# An antibody Fv against a Rhodobacterales coiled-coil protein

The target is a coiled coil domain-containing protein from Rhodobacterales, or possibly one domain of it. The site is a helical surface rich in charged side chains.

Target sequence: MINSEAQFEKFESQLAEWKAQVAQLEAKAAGAAAEAKPAYLREVEELKEKFAKSQKQYDDVRKAQENGATDDLSGLQSTWHDLGVAVGKAMGRFG

Starting Fv: VH: QITLKESGPTLVKPTQTLTLTCTFSGFSLSTSSRGISWIRQPPGKALEWLALIDWNDNKYNNPSLKSRLTVTKDTSKNQVVLTMTNMDPVDTATYYCARRGRTYSFDWWGQGTLVTVSS VL: DIQMTQSPSSLSTSVGDRVTITCRASQGINGSLAWYQQKPGKAPKLLIYEYQILQSGVASRFSGSGSGTDFTFTISSLQPEDVATYFCQQTLSNTATFGQGTKLEIK

Nothing here rests on an experiment: the structures and the binding outcomes are all computed predictions. Antibody residues carry H: or L: for the heavy or light chain, target residues have no prefix, and numbering runs sequentially along each chain.

At the start, H:Arg34 forms a salt bridge with Glu66, and H:Arg102 pairs with Glu12 and Asp59. L:Asn30, L:Ser32 and L:Glu50 gather around Lys19, while CDR-L2 also lies along Lys48, Ala52, Gln55 and Lys56. Each mutant is built on and compared with the baseline, the best design so far.

## The light chain around Lys19

The first mutant has threonine in place of L:Ser32 in CDR-L1 and aspartate in place of L:Glu50 in CDR-L2, and its binding outlook is likely negative. The serine hydrogen-bonds to Lys19, and the glutamate forms a salt bridge with it. The mutant cannot be placed reliably, so disturbed geometry around that lysine is only an inference.

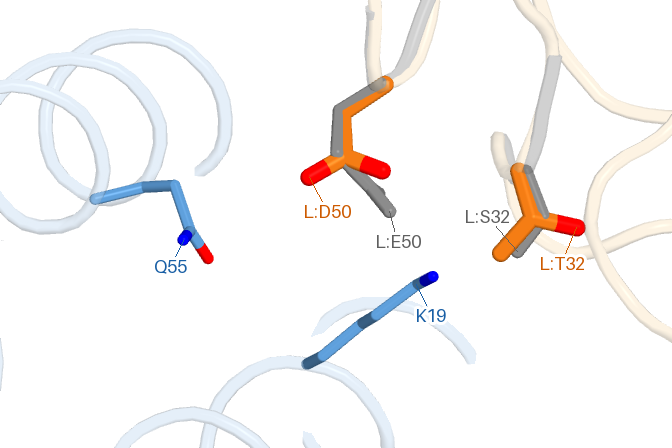
Aspartate in place of L:Glu50 and threonine in place of L:Ser32, overlaid on the baseline pose, with old side chains gray, new ones orange, and the target's Lys19 and Gln55 blue. Each close-up shows one of several predicted models, with close polar atoms joined by dashes; the text follows the consensus of the predictions, so the two can differ.

Against the baseline, tryptophan in place of L:Asn30 with aspartate in place of L:Ile53 likely loses on binding. The asparagine rests against Lys19, and the isoleucine against Ala52, Gln55 and Lys56. No dependable complex emerges; added bulk or a charge replacing nonpolar packing could be responsible.

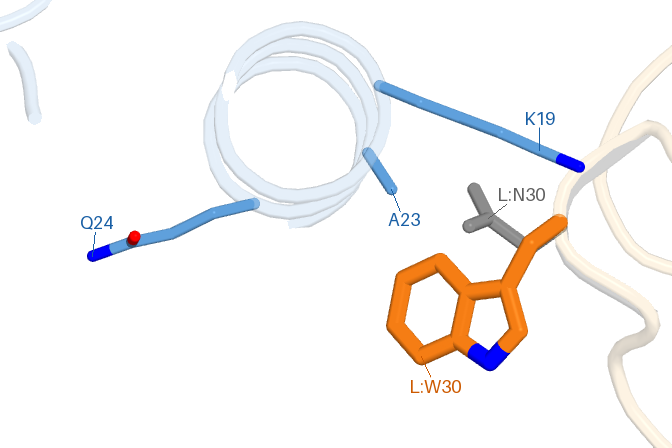
Tryptophan in place of L:Asn30, overlaid on the baseline pose near Lys19, Ala23 and Gln24.

## The CDR3 loops and the acidic patch

In terms of predicted binding, aspartate in place of H:Gly101 with tyrosine in place of L:Leu92 is an improvement over the baseline. Neither CDR3 position holds a lasting contact with the target, before or after. The backbone of L:Asn30 gains a hydrogen bond to Lys19, which suggests an indirect effect that cannot be assigned to either substitution. Both are carried forward.

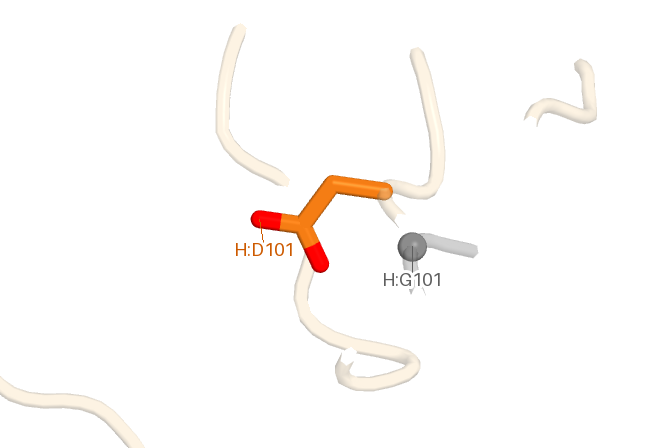
Aspartate in place of H:Gly101, with no target residue near enough to draw.

The mutant with serine in place of H:Thr103 in CDR-H3 and lysine in place of L:Ser56 in CDR-L2 will presumably bind far more weakly than the baseline. The threonine only grazes Gln55 and Asp59, whereas L:Ser56 hydrogen-bonds to Lys56. Repulsion between lysines is plausible, but the mutant's placement is uncertain.

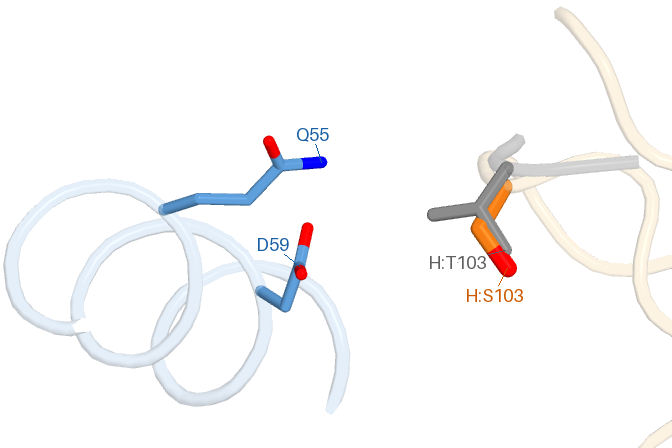
Serine in place of H:Thr103, overlaid on the baseline pose near Gln55 and Asp59.

With glutamate in place of H:Ser32 in CDR-H1 and tyrosine in place of H:Arg99 in CDR-H3, the binding outlook is likely very negative. The serine brushes Glu5, and the arginine forms a salt bridge with Glu66. The new contacts are unresolved, but both substitutions make the antibody more negative opposite acidic residues, which probably hurts.

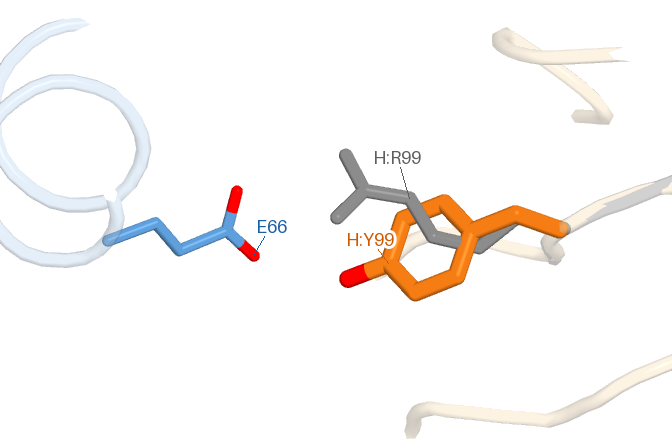
Tyrosine in place of H:Arg99, overlaid on the baseline pose beside Glu66.

## CDR-L1, CDR-L2 and the adjoining framework

Against the baseline, tryptophan in place of L:Asn30, now alone, likely loses on binding. The ring settles against Ala23, giving up the packing and backbone hydrogen bond to Lys19, and L:Ser56 loses its bond to Lys56. So large a side chain may shift how the light chain sits.

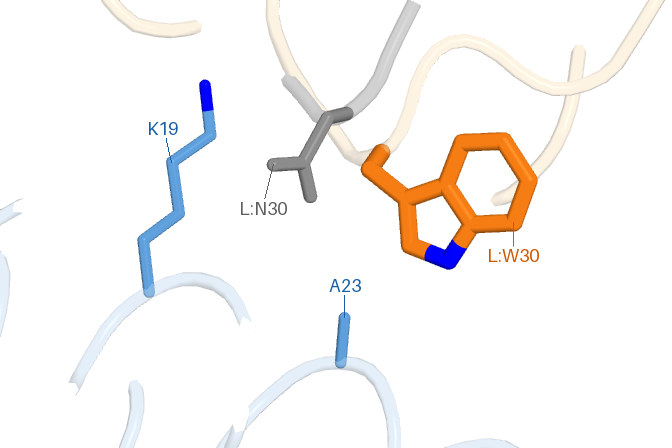
Tryptophan in place of L:Asn30, with Lys19 and Ala23.

In terms of predicted binding, tryptophan in place of framework residue L:Tyr49 with glycine in place of L:Ser56 is a large step backward. The tyrosine lies against Asp59 and hydrogen-bonds to it, while the serine bonds to Lys56. Removing both hydroxyls may be the cost, though there is no trustworthy model of this complex.

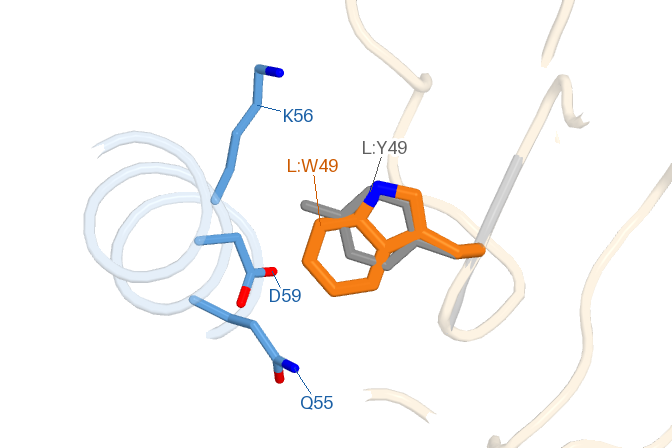
Tryptophan in place of L:Tyr49, overlaid on the baseline pose near Gln55, Lys56 and Asp59.

The mutant with only aspartate in place of L:Glu50 will presumably bind more weakly than the baseline. One methylene shorter, the side chain loses its salt bridge to Lys19 and sits near the like-charged Asp59. H:Arg102 also lets go of Tyr58 and Asp59. A new salt bridge from H:Asp101 to Lys63 and a hydrogen bond from the L:Gly66 backbone to Lys48 apparently fail to compensate. Reach seems to matter as well as charge.

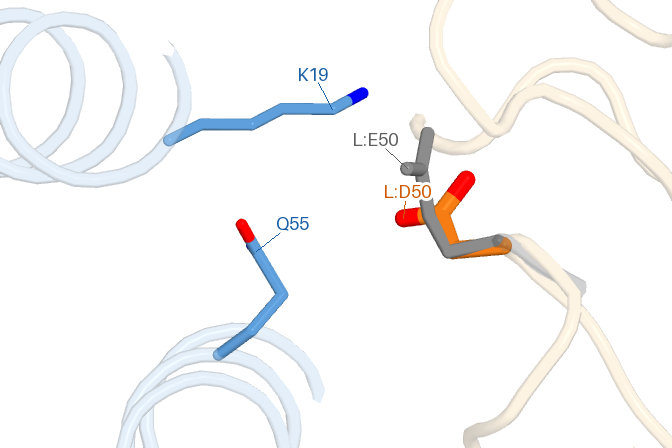
Aspartate in place of L:Glu50, with Lys19 and Gln55.

For tyrosine in place of L:Gln52 in CDR-L2, the binding outlook is likely very negative. The glutamine hydrogen-bonds to the Lys48 backbone and sits against Ala52. A rigid ring may not fit so close to the helix, although the mutant's pose is too uncertain to confirm this.

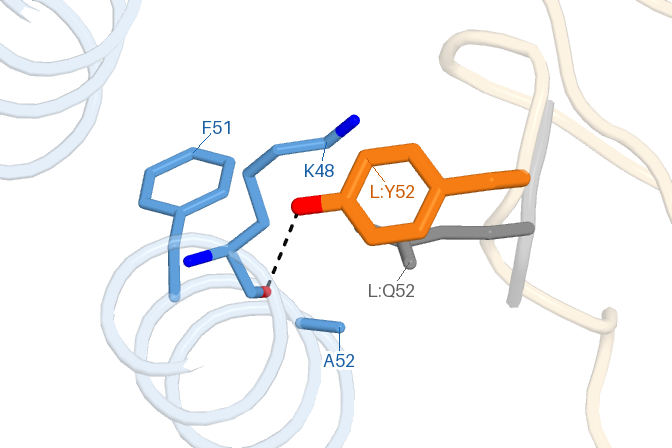
Tyrosine in place of L:Gln52, with Lys48, Phe51 and Ala52.

Against the baseline, arginine in place of both H:Ser33 in CDR-H1 and L:Ile53 likely loses heavily on binding. The serine scarcely reaches Glu12, while the isoleucine covers Ala52, Gln55 and Lys56. Again a mutant with a charge replacing L:Ile53 has no convincing placement, but again a second substitution clouds the cause.

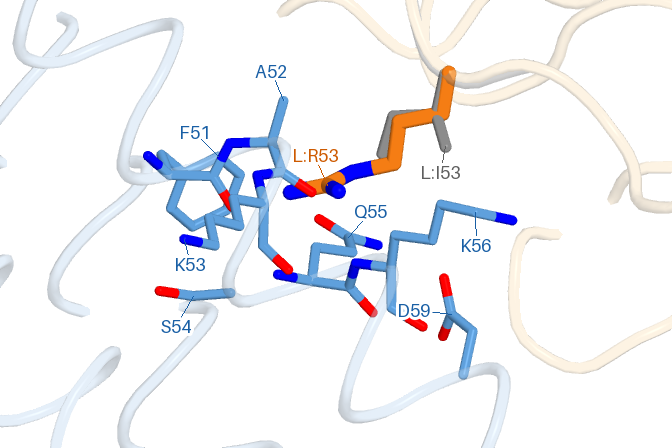
Arginine in place of L:Ile53, overlaid on the baseline pose near Ala52, Gln55 and Lys56.

## Glu66 and the rim of the site

In terms of predicted binding, histidine in place of H:Arg99 is a large step backward. Histidine is shorter and mostly neutral, so it probably cannot maintain the salt bridge to Glu66. Its own contacts cannot be established, but the result agrees with the earlier mutant carrying tyrosine here.

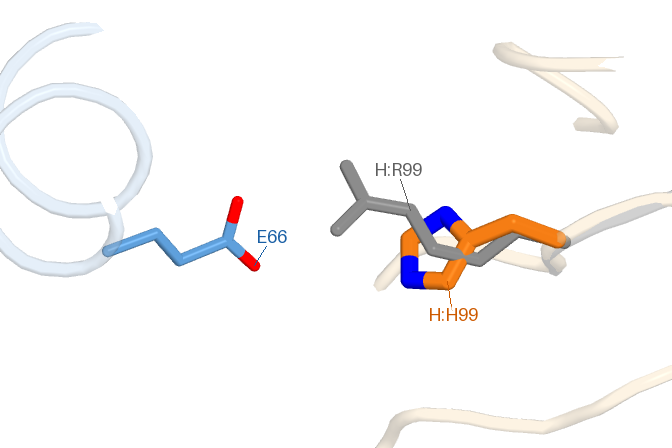
Histidine in place of H:Arg99, overlaid on the baseline pose beside Glu66.

The mutant with leucine in place of L:Asn30 will presumably bind on par with the baseline, which stays unchanged. Leucine only skims Lys19 and Ala23, without the asparagine's packing or backbone hydrogen bond. Those contacts therefore look dispensable, and tryptophan's penalty more likely comes from its size.

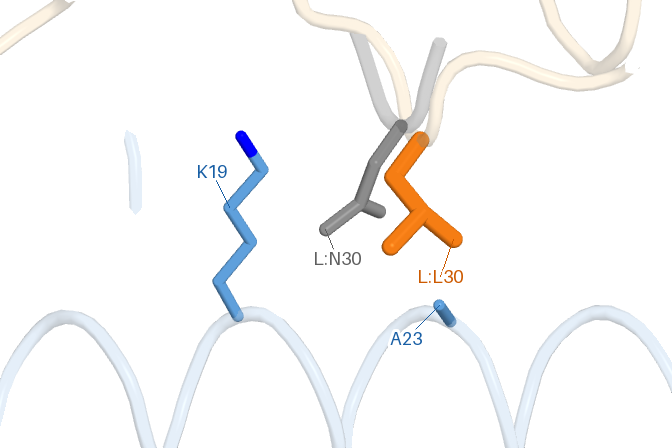
Leucine in place of L:Asn30, with Lys19 and Ala23.

With asparagine in place of H:Ser33 and arginine in place of L:Tyr51 in CDR-L2, the binding outlook is likely very positive. The longer amide hydrogen-bonds to Glu12, which serine hardly reaches. The arginine lies against Lys48 despite their like charges, where tyrosine makes only glancing contact.

Elsewhere, H:Ile2 now meets Glu66 and H:Arg102 hydrogen-bonds to Gln55, while L:Asn30, L:Gln52 and L:Ser56 lose their hydrogen bonds. The grip seems to shift toward the heavy chain, though neither substitution is tested alone. Both enter the baseline.

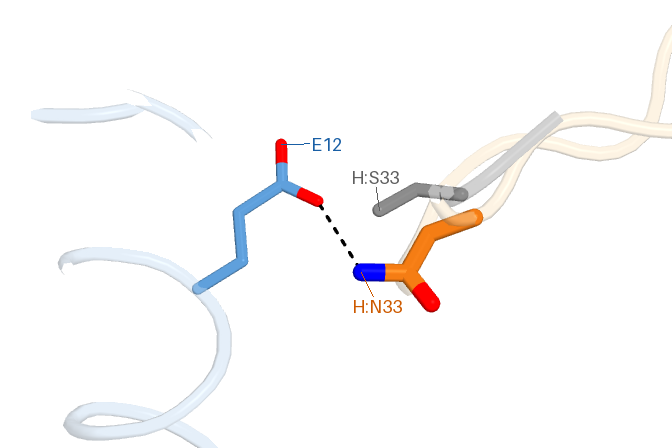
Asparagine in place of H:Ser33 beside Glu12, with the previous antibody overlaid on the new pose.

## CDR-H1, CDR-H3 and CDR-L1

Against the baseline, glutamate in place of H:Ser32 alone likely loses heavily on binding. In this baseline the serine nestles against Glu9 and hydrogen-bonds to it. A carboxylate there would probably be repelled, though the mutant gives no reliable structure to inspect.

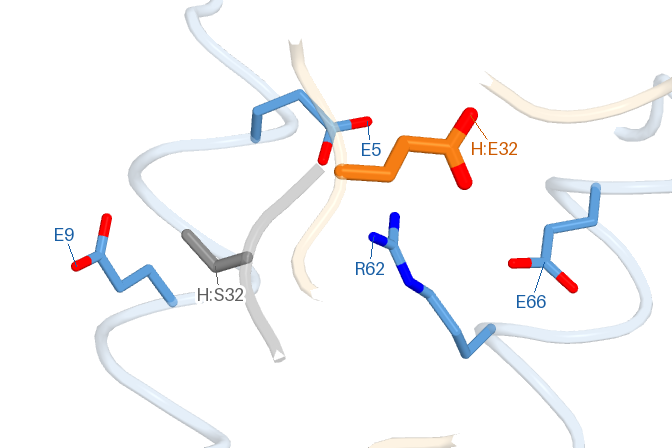
Glutamate in place of H:Ser32, overlaid on the baseline pose near Glu5, Glu9, Arg62 and Glu66.

In terms of predicted binding, serine in place of H:Tyr104 is an improvement over the baseline. Neither residue steadily engages the target, so the contacts do not explain the gain; the smaller side chain might help CDR-H3 settle. The serine is kept.

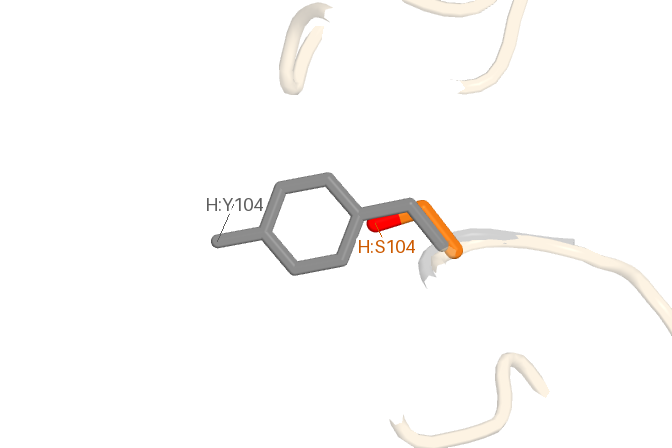
Serine in place of H:Tyr104, with no target residue near enough to draw.

The mutant with glutamine in place of H:Arg34 in CDR-H1 will presumably bind far more weakly than the baseline. Salt bridges to Glu12 and Glu66 give way to a hydrogen bond to Glu66. H:Ile2 also loses Glu66 and H:Ser32 loses Glu9, while H:Arg102 and L:Arg51 press against the like-charged Arg62 and Lys48, respectively. H:Arg34 appears to anchor this region despite its own proximity to Arg62.

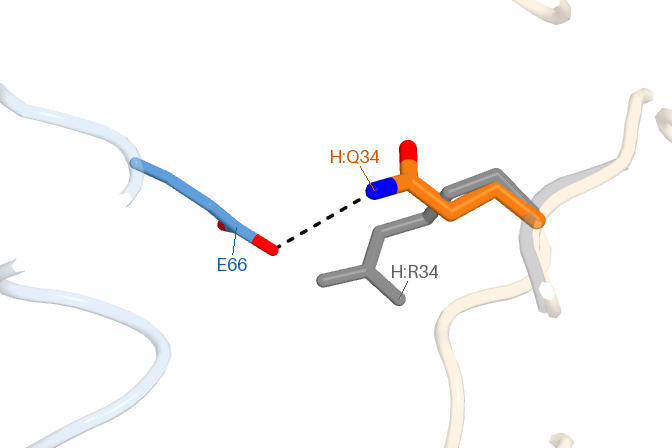
Glutamine in place of H:Arg34 beside Glu66, with the baseline antibody overlaid on the new pose.

For tryptophan in place of L:Asn30 on the present baseline, the binding outlook is likely very negative. The asparagine now just brushes Lys19 and Ala23, whereas tryptophan lies against Lys19, Val22, Ala23 and Lys48 and hydrogen-bonds to Glu26. These added contacts do not explain the loss; accommodating the ring may cost more than they return.

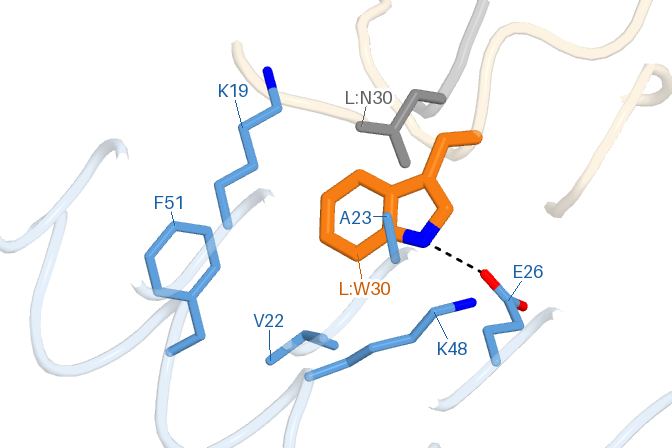
Tryptophan in place of L:Asn30, with Lys19, Val22, Ala23, Glu26 and Lys48.

## The whole interface

The best design of the series carries H:Asn33, H:Asp101, H:Ser104, L:Arg51 and L:Tyr92. It is predicted to bind far better than the start, and its interface is modelled with confidence.

Final Fv: VH: QITLKESGPTLVKPTQTLTLTCTFSGFSLSTSNRGISWIRQPPGKALEWLALIDWNDNKYNNPSLKSRLTVTKDTSKNQVVLTMTNMDPVDTATYYCARRDRTSSFDWWGQGTLVTVSS VL: DIQMTQSPSSLSTSVGDRVTITCRASQGINGSLAWYQQKPGKAPKLLIYERQILQSGVASRFSGSGSGTDFTFTISSLQPEDVATYFCQQTYSNTATFGQGTKLEIK

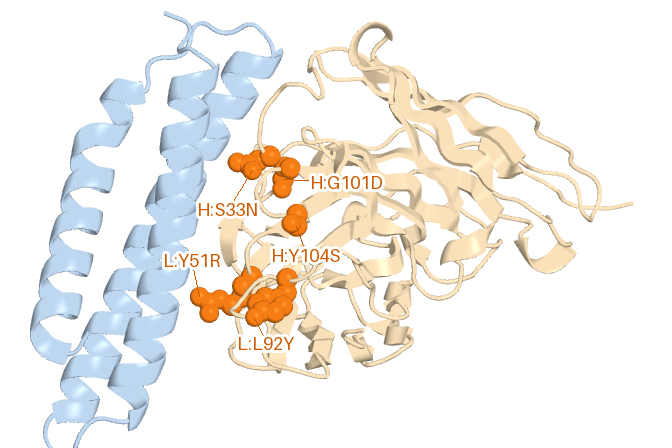
The final complex, with the target pale blue, the antibody pale orange, and side chains that differ from the start as orange spheres.

On the heavy chain, the predictions favor long, positive side chains facing the acidic patch: H:Arg34 for Glu12 and Glu66, and H:Arg99 for Glu66. H:Arg102 pairs with Asp59, though it is never varied. Beside them, small neutral hydrogen-bond donors suit the site, with H:Ser32 at Glu9 and H:Asn33 at Glu12. Away from direct contact, H:Ser104 is preferred to tyrosine, while H:Asp101 and L:Tyr92 are supported only as a pair, as are H:Asn33 and L:Arg51.

On the light chain, they favor the full reach of L:Glu50 toward Lys19 and the slender L:Gln52 against Ala52. Paired substitutions also argue, less firmly, for keeping L:Ser32, L:Tyr49 and the nonpolar L:Ile53. They disfavor an acid at H:Ser32, loss of charge at H:Arg34 or H:Arg99, and bulky aromatics at L:Asn30 or L:Gln52, even where a ring touches more of the target.